# A nanobody against a histidine kinase helical domain

The target is a Filimonas protein containing a histidine kinase dimerisation/phosphoacceptor domain, and the sequence here may be just one domain of it. The binder is a 116-residue nanobody, numbered sequentially along its chain rather than by an antibody scheme.

Target: MHMPASKSDIETLREHFLAMQQQLYQKEKALLQLKHDLKTPLTSIQLIAEFMLNNQEGDITEERKQLGMIVACCQQINQRLEQTPVANIPL

Starting nanobody: EVQLVESGGGQVETGGSLRLSCQASGSISSIDFMAWFRQRPGKEREFVATISVSSGRATYGSSVKGRFTISRDNAKSTVYLQMNSLKPEDTAVYYCYALQHGSNSWGQGTQVTVSS

Structure prediction before any mutation:
């Protein structure tokens, strides 16, 4: 014998649906934040590279400093990617 | 941490001029580059100009070279963008940017609108 759906069962399904919508919203926000976090160090790399290409350096110390800043930006990107936990990506 | 506050945005007619200012404060002692970026409607944020704090040398994006000048006032920790011969295509939100070893900072942006 099948029990018919009750108003309480419908309200339970509605609550689950709204929770899923909230979860999707939070996931979208997290992806936008990740995009922003990656674009900033990438912008820094582009800026430094453009500067080095358009300015003839006579000082190897300045060039090494500029390359070091690019390496630091790359490390920042890798750290942010490592901080993206699989557990925060629900099925 | 470095805080950046832009000012000087507004509306101007084609062919006009504006001067943007960016005041840096906070942990400013090791800023290596200060720069301007802009975001035109519907476009990605793009490079406009940068100045090296140590050398004072500047580099410009191809679309603004010859029309825009970046300069810095060492005494006030302020960078400027002088924008001349403005075109409708220069309409954008302009962002100040500071790059330090290991960190970077963005300003909140200032709107520039160039009317035809």
């Amino acid at each position: 014998m099948h029990m018919p759906a009750s108003k309480s069962d419908i309200e339970t399904l509605r609550e689950h649906f709204l929770a899923m919508q909230q979860q999707l919203y939070q996931k979208e926000k997290a992806l936008l934040q990740l995009k922003h976090d990656l674009k900033t160090p990438l912008t820094s790399i582009q800026l430094i590279a453009e500067f080095m290409l358009n300015n003839q350096e006579g000082d190897i110390t300045e060039e090494r400093k500029q390359l070091g800043m690019i390496v630091a930006c790359c490390q920042q990107i890798n750290q942010r990617l490592e901080q993206t936990p699989v557990a925060n990506i629900p099925l | 941490e470095v805080q950046l506050v832009e000012s000087g945005g507004g509306q101007v007619e084609t062919g006009g001029s504006l001067r943007l200012s960016c005041q840096a404060s906070g942990s400013i002692s090791s800023i290596d580059f200060m720069a301007w970026f802009r975001q035109r409607p519907g476009k990605e944020r793009e490079f406009v100009a940068t100045i090296s704090v140590s050398s004072g040398r500047a580099t410009y994006g191809s679309s603004v070279k010859g029309r825009f000048t970046i300069s810095r006032d060492n005494a006030k920790s302020t960078v400027y963008l002088q924008m001349n011969s403005l075109k409708p295509e220069d309409t954008a939100v302009y962002y100040c940017y500071a790059l330090q070893h290991g960190s970077n900072s963005w300003g909140q942006g200032t709107q520039v609108t160039v009317s035809s």

The site spans two helical stretches of the target, Lys39 to Asn54 and Glu62 to Gln76, and the loop between them. Leu47, Ile48, Phe51 and Met69 form a hydrophobic patch with polar and charged residues around it. All structures and changes in binding here come from computation, not experiment. Each variant is built on and compared with the best design so far, which I call the reference.

## CDR3 and the first helix

The first variant is Tyr97Trp. The nanobody's Tyr97 hydrogen-bonds to target Ser44 and rests against Leu47. Taken on its own, the mutation appears binding-neutral in the prediction, and it is not kept. The tryptophan covers the same target residues without the hydrogen bond. Elsewhere, binder Asn104 now bonds to target Ser44, binder Phe47 reaches target Leu47, and binder Trp106 leaves target Thr43. The gains and losses probably cancel.

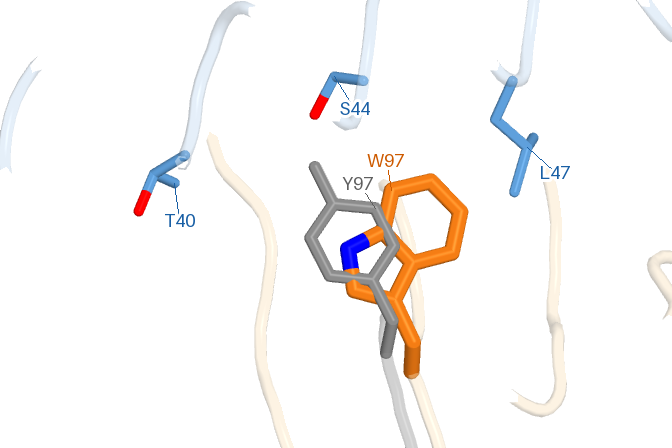
Tyr97Trp beside target Thr40, Ser44 and Leu47, with the old side chain gray, the new one orange and target residues blue. Throughout, dashed lines are the polar contacts of just the one model drawn; the text counts only contacts that most of the models share.

## CDR2 and its neighbors around target Phe51

Next, Ser52Pro comes with Ser55His. In CDR2, Ser52 lies against target Phe51, which Ser55 only grazes. The sequence containing both is predicted to bind more loosely and is dropped. It has no reliable docked position, so there are no new contacts to read. Proline may distort the loop or histidine may crowd it, but the two cannot be separated.

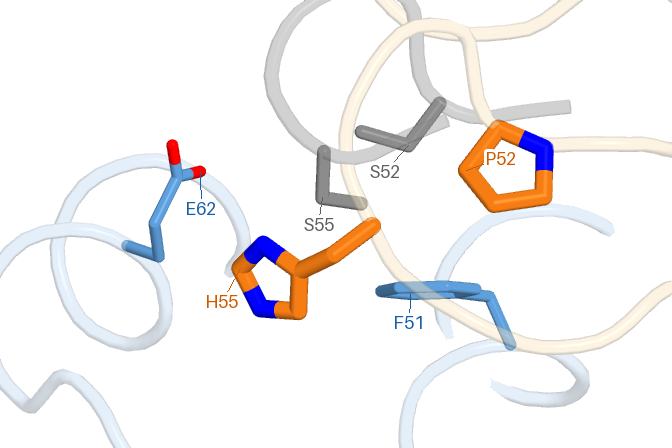
Ser52Pro and Ser55His near target Phe51 and Glu62.

Another variant combines Asp32Gln and Thr50Trp. Asp32, in CDR1, forms a salt bridge with target Lys65 and touches Met69, while Thr50 sits against target Leu47 and Phe51. Engineered into the reference, the pair loosens predicted binding and is discarded. Again the model cannot place the nanobody with confidence. Losing the charge pair could be responsible, as could forcing an indole into a threonine's space.

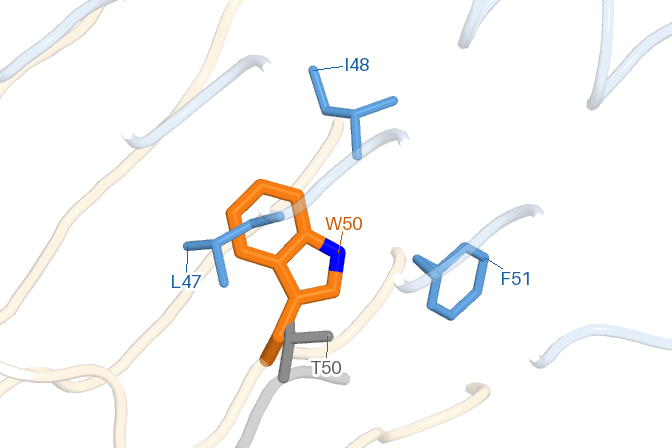
Thr50Trp with target Leu47, Ile48 and Phe51.

Thr59His and His101Tyr alter opposite sides of the interface. Thr59 contacts target Phe51 and Asn54 and hydrogen-bonds to Asn55, while His101, in CDR3, just brushes target Met69. The two are expected to strengthen the complex, and this variant becomes the reference. His59 gives up the hydrogen bond and lies against target Glu50 and Asn54, and Tyr101 spreads across target Gly68, Met69 and Ala72. Binder Phe47 picks up target Leu47, binder Arg57 settles against target Glu57, and binder Thr50 loses target Phe51. Glycine and alanine leave a flat stretch of helix that should suit an aromatic ring, though either mutation could account for the gain.

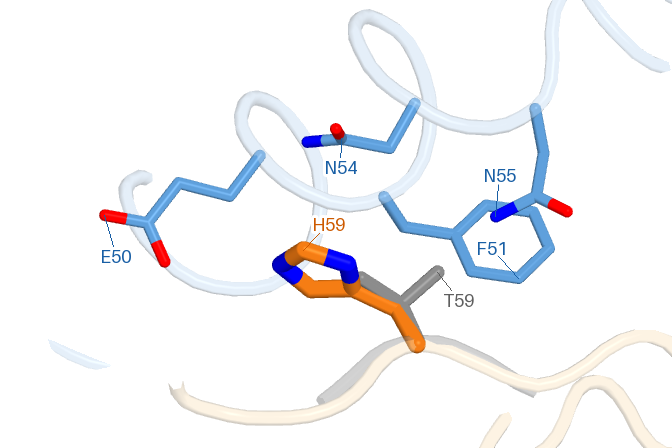
Thr59His among target Glu50, Phe51, Asn54 and Asn55.

Ala58Thr changes a binder residue whose backbone hydrogen-bonds to target Asn55. The predicted affinity exceeds that of the reference, so Thr58 is carried forward. The backbone bond persists, the side chain adds no contact, and binder Tyr101 slips off target Ala72. The contacts do not explain this gain.

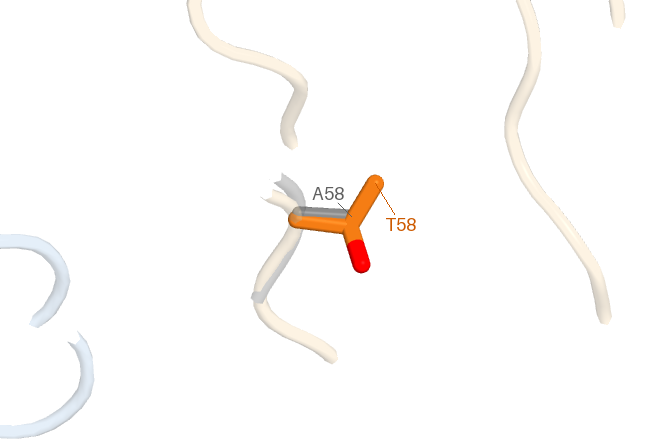
Ala58Thr, with no target residue close enough to be drawn.

## CDR1, CDR2 and the space between the helices

Phe33Met is paired with Arg57Leu. Phe33, in CDR1, nestles among target Leu47, Phe51, Gln66 and Met69. Arg57 now runs along target Phe51, Asn55 and Glu57, with a hydrogen bond to the Glu57 backbone and a salt bridge to Glu62. Together the mutations appear to disfavor binding strongly in the model, and the reference stands. Met33 reaches only target Phe51, and Leu57 only Phe51 and Asn55. Binder Phe37 also loses target Leu47, and binder Leu99 loses target Ser44. Both hydrophobic and polar contacts thin out, so either mutation could be to blame.

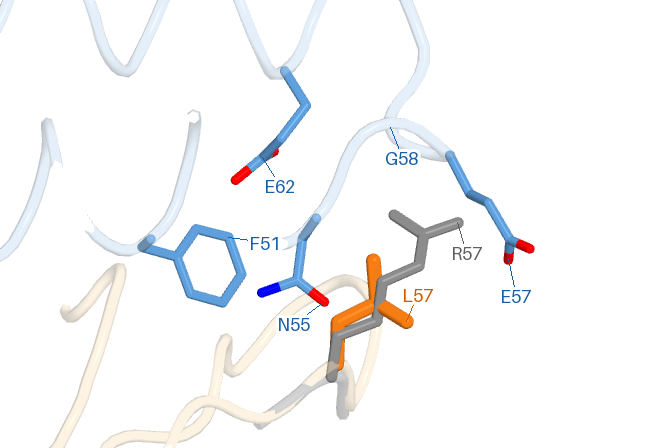
Arg57Leu near target Phe51, Asn55, Glu57 and Glu62.

The next variant carries Phe33Ile and Thr58Arg. The binder's Phe33 bridges the two target helices, while Thr58 offers its backbone bond to target Asn55. This sequence is predicted to bind far more loosely and is set aside. No dependable pose emerges, and this pair alone cannot distinguish the loss of the ring from the added bulk and charge.

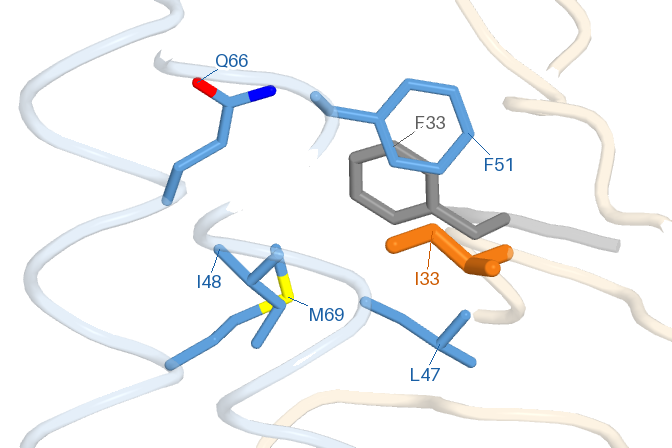
Phe33Ile among target Leu47, Ile48, Phe51, Gln66 and Met69.

## CDR3 beside target Gln76

Gly102Ser puts a small polar side chain on a binder residue whose backbone hydrogen-bonds to target Gln76. In the reference background, it preserves predicted binding and is not adopted. Ser102 makes only glancing contact with Gln76 and the backbone bond is gone, so the serine seems to fit without contributing much.

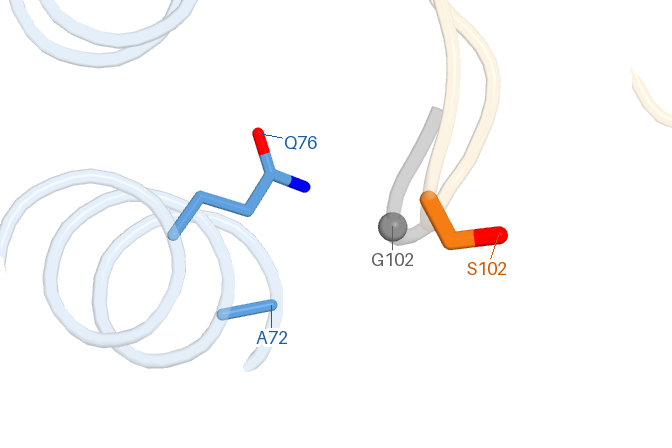
Gly102Ser beside target Ala72 and Gln76.

## The hydrophobic patch and its polar rim

Arg57Leu now comes alone, replacing the arginine that engages target Phe51, Asn55, Glu57 and Glu62. It is expected to weaken the complex and is not kept. Leucine holds on to Phe51 and Asn55 but loses both glutamates. It can presumably imitate the aliphatic stem of arginine, but not the charged tip that suits this acidic edge. The predicted loss is smaller than when Phe33Met accompanied it, which suggests the methionine had a cost of its own.

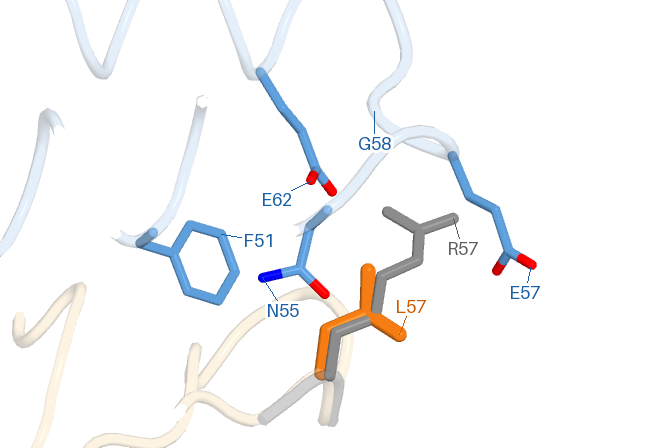
Arg57Leu with target Phe51, Asn55, Glu57, Gly58 and Glu62.

Phe33Ile is also tried singly, removing the ring that meets target Leu47, Phe51, Gln66 and Met69. Its predicted affinity trails the reference by a wide margin, and Phe33 stays. The complex has no well-defined arrangement. Hydrophobicity is apparently not enough here, since a short, branched side chain probably cannot span the helices. This mutation could by itself explain the earlier result with Thr58Arg, leaving that arginine's effect unknown.

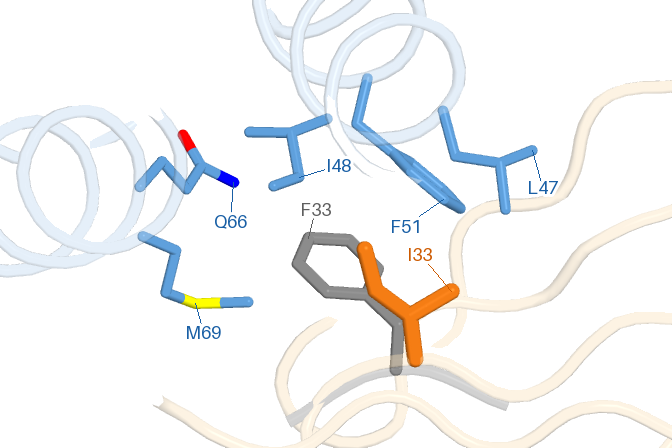
Phe33Ile at the patch formed by target Leu47, Ile48, Phe51, Gln66 and Met69.

His59Thr, a reversion, comes with Asn104Asp. In the current reference, His59 lies against target Glu50, Phe51 and Asn54, and Asn104, in CDR3, touches target Thr40. Taken together, they appear to disfavor binding in the prediction, and both are dropped. Thr59 recovers its hydrogen bond to target Asn55 but loses Glu50, and binder Thr50 regains target Phe51. Asp104 only skims target Thr40 and Ser44. The result is consistent with histidine being useful, but the new negative charge could equally be the cause.

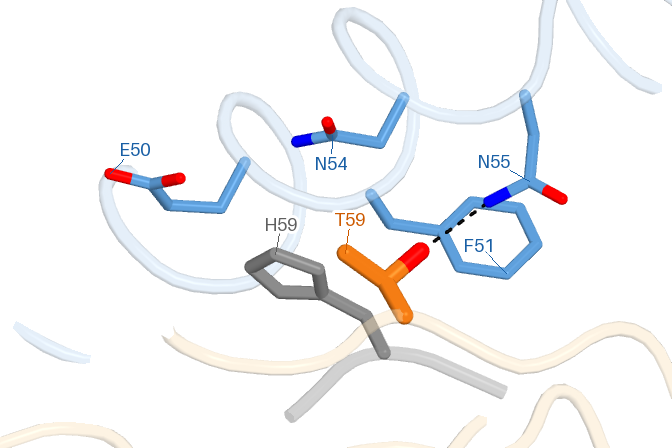
His59Thr among target Glu50, Phe51, Asn54 and Asn55.

Phe33Asn puts a small amide where the binder's ring contacts target Leu47, Phe51, Gln66 and Met69. The sequence containing it is predicted to bind much more loosely and is rejected. No trustworthy binding mode is found. Asparagine would probably underfill the space and bury a polar group among greasy neighbors. With the methionine and isoleucine variants, this points to a need for a large, flat hydrophobe.

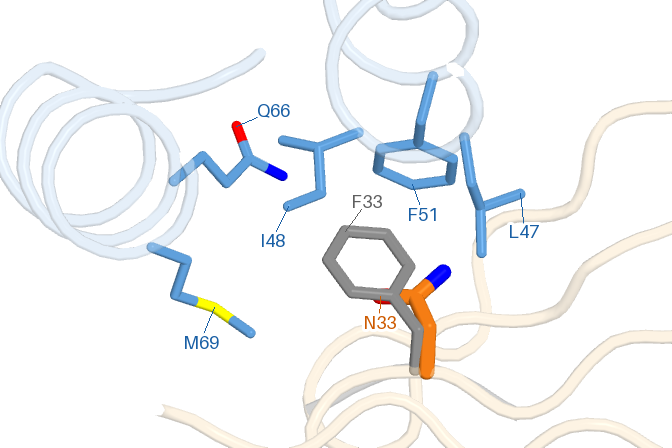
Phe33Asn with target Leu47, Ile48, Phe51, Gln66 and Met69.

Ser55Gln and Arg57Tyr both change CDR2. Ser55 sits at the fringe of target Phe51 and Glu62, while Arg57 lies along Phe51 and Asn55 and engages Glu57 and Glu62. Engineered into the reference, the pair loosens predicted binding sharply and is discarded. The pose is too uncertain to interpret. Tyrosine, like leucine, offers the glutamates no positive charge, although the longer glutamine may also contribute.

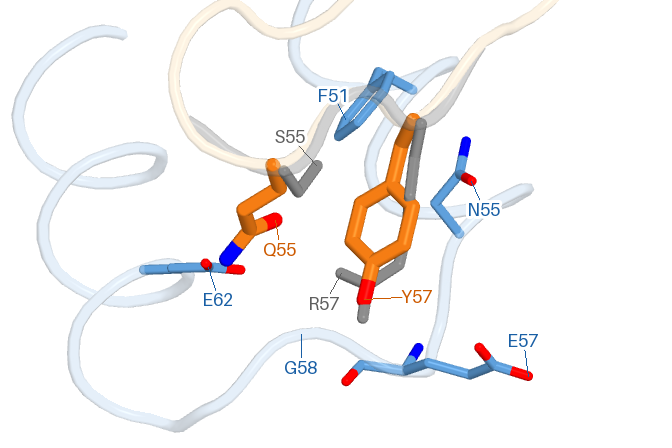
Arg57Tyr and Ser55Gln, laid onto the earlier design's pose, near target Phe51, Asn55, Glu57 and Glu62.

## CDR3 across both helices

Tyr97Trp and Gly102Ser now come together. Tyr97 hydrogen-bonds to target Ser44 and touches Leu47, and Gly102 bonds through its backbone to target Gln76. The combination is expected to strengthen the complex and becomes the reference. Trp97 covers target Thr43, Ser44 and Leu47. Ser102 rests on target Ala72 and bonds to Gln76 through both backbone and side chain. Binder Tyr101 regains target Ala72, and binder Asn104 bonds to target Ser44 and the Thr40 backbone, while binder Trp106 leaves target Thr43.

Each mutation was roughly neutral alone, so they may cooperate in seating CDR3. The tryptophan was first tried in the starting design, however, and the intervening changes could matter too.

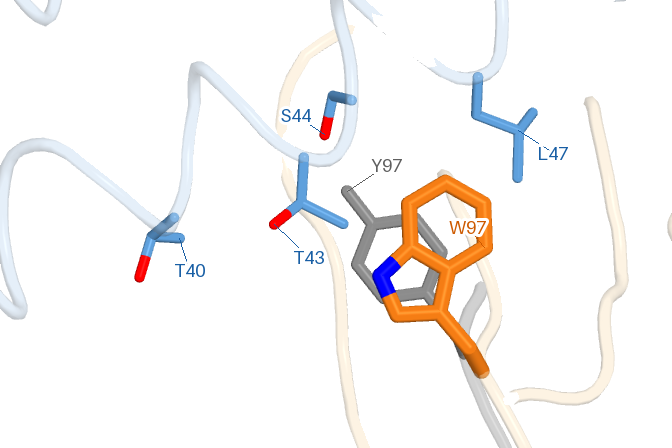
Tyr97Trp against target Thr40, Thr43, Ser44 and Leu47.

Ser102Asp replaces the binder serine that touches target Ala72 and bonds to Gln76. The predicted affinity about equals that of the reference, so serine stays. Aspartate keeps these interactions and fits a little more closely against Gln76. Either side chain can accept a hydrogen bond from glutamine, and the charge seems to add nothing.

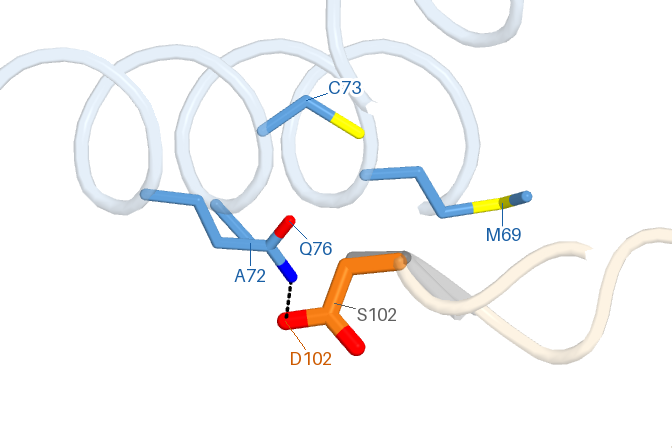
Ser102Asp near target Met69, Ala72, Cys73 and Gln76.

## CDR2 and the target's connecting loop

Ser54Ala removes a binder hydroxyl that hydrogen-bonds to target Glu62. On its own, it appears binding-neutral in the model and is not taken up. Alanine hardly reaches Glu62, while binder Arg57 gains a bond to the backbone of target Gln56. The serine's bond may be worth little, or the new one may compensate.

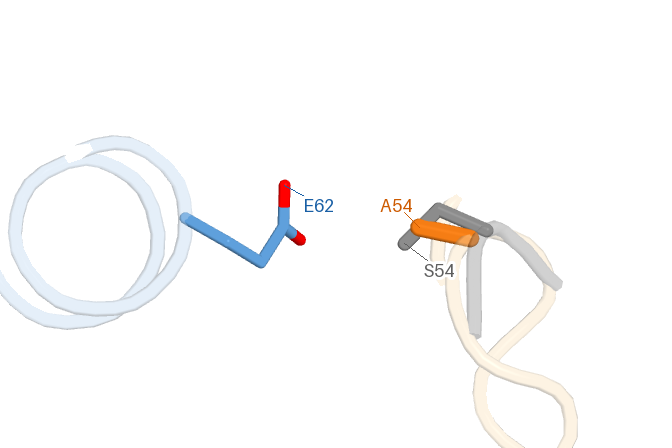
Ser54Ala beside target Glu62.

Thr58Ala reverts the binder residue whose backbone bonds to target Asn55. This sequence is predicted to bind about as tightly as the reference, which keeps Thr58. The backbone bond survives. The earlier advantage of threonine therefore does not show in this background, and I would not count it as a firm preference.

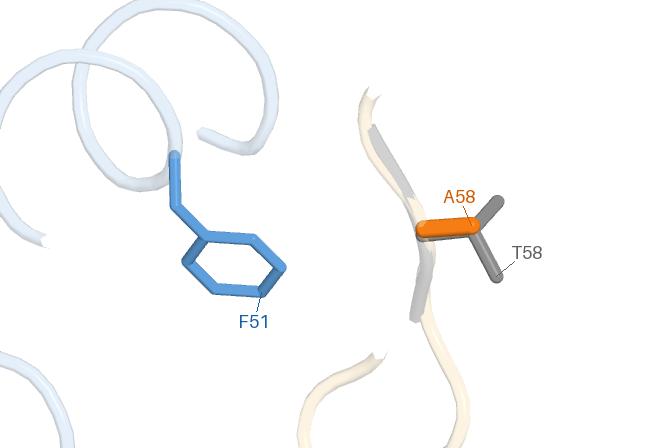
Thr58Ala near target Phe51.

## The assembled interface

The best design overall carries Ala58Thr, Thr59His, Tyr97Trp, His101Tyr and Gly102Ser. It is predicted to bind far better than the starting nanobody, although its modelled interface is only moderately confident.

Final nanobody: EVQLVESGGGQVETGGSLRLSCQASGSISSIDFMAWFRQRPGKEREFVATISVSSGRTHYGSSVKGRFTISRDNAKSTVYLQMNSLKPEDTAVYYCWALQYSSNSWGQGTQVTVSS

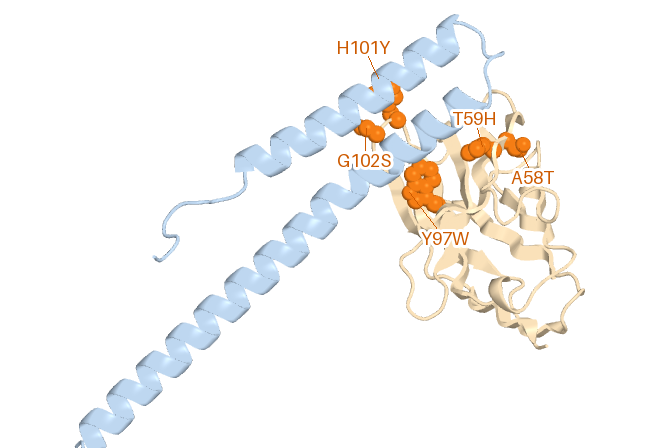
The whole final complex, with the target pale blue, the binder pale orange and the side chains that differ from the start as orange spheres.

## What this target wants

The predictions most clearly favor phenylalanine at binder position 33, spanning target Leu47, Phe51, Gln66 and Met69. They also favor arginine at 57, whose stem lies along target Phe51 and whose tip faces an acidic edge, although the final model shows a hydrogen bond to the target Glu57 backbone rather than a salt bridge.

Around these, the favored designs use rings to cover helical surface: His59 by target Glu50 and Asn54, Trp97 over Thr43 to Leu47, and Tyr101 over Gly68 to Ala72. Each helped as part of a pair, so individual credit is uncertain. With Trp97 present, a small polar residue at binder position 102 suits target Gln76, while binder positions 54 and 58 tolerate alanine. The final model also retains salt bridges from binder Asp32 to target Lys65 and binder Glu44 to target Lys39, and hydrophobic contacts from binder Phe37, Phe47 and Leu99, none of them tested singly.

The predictions argue against smaller or polar replacements for the binder's Phe33 and against uncharged replacements for Arg57. Proline at 52, tryptophan at 50, larger residues at 55, aspartate at 104 and removal of the charge at 32 deserve caution, though each was disfavored only alongside another mutation.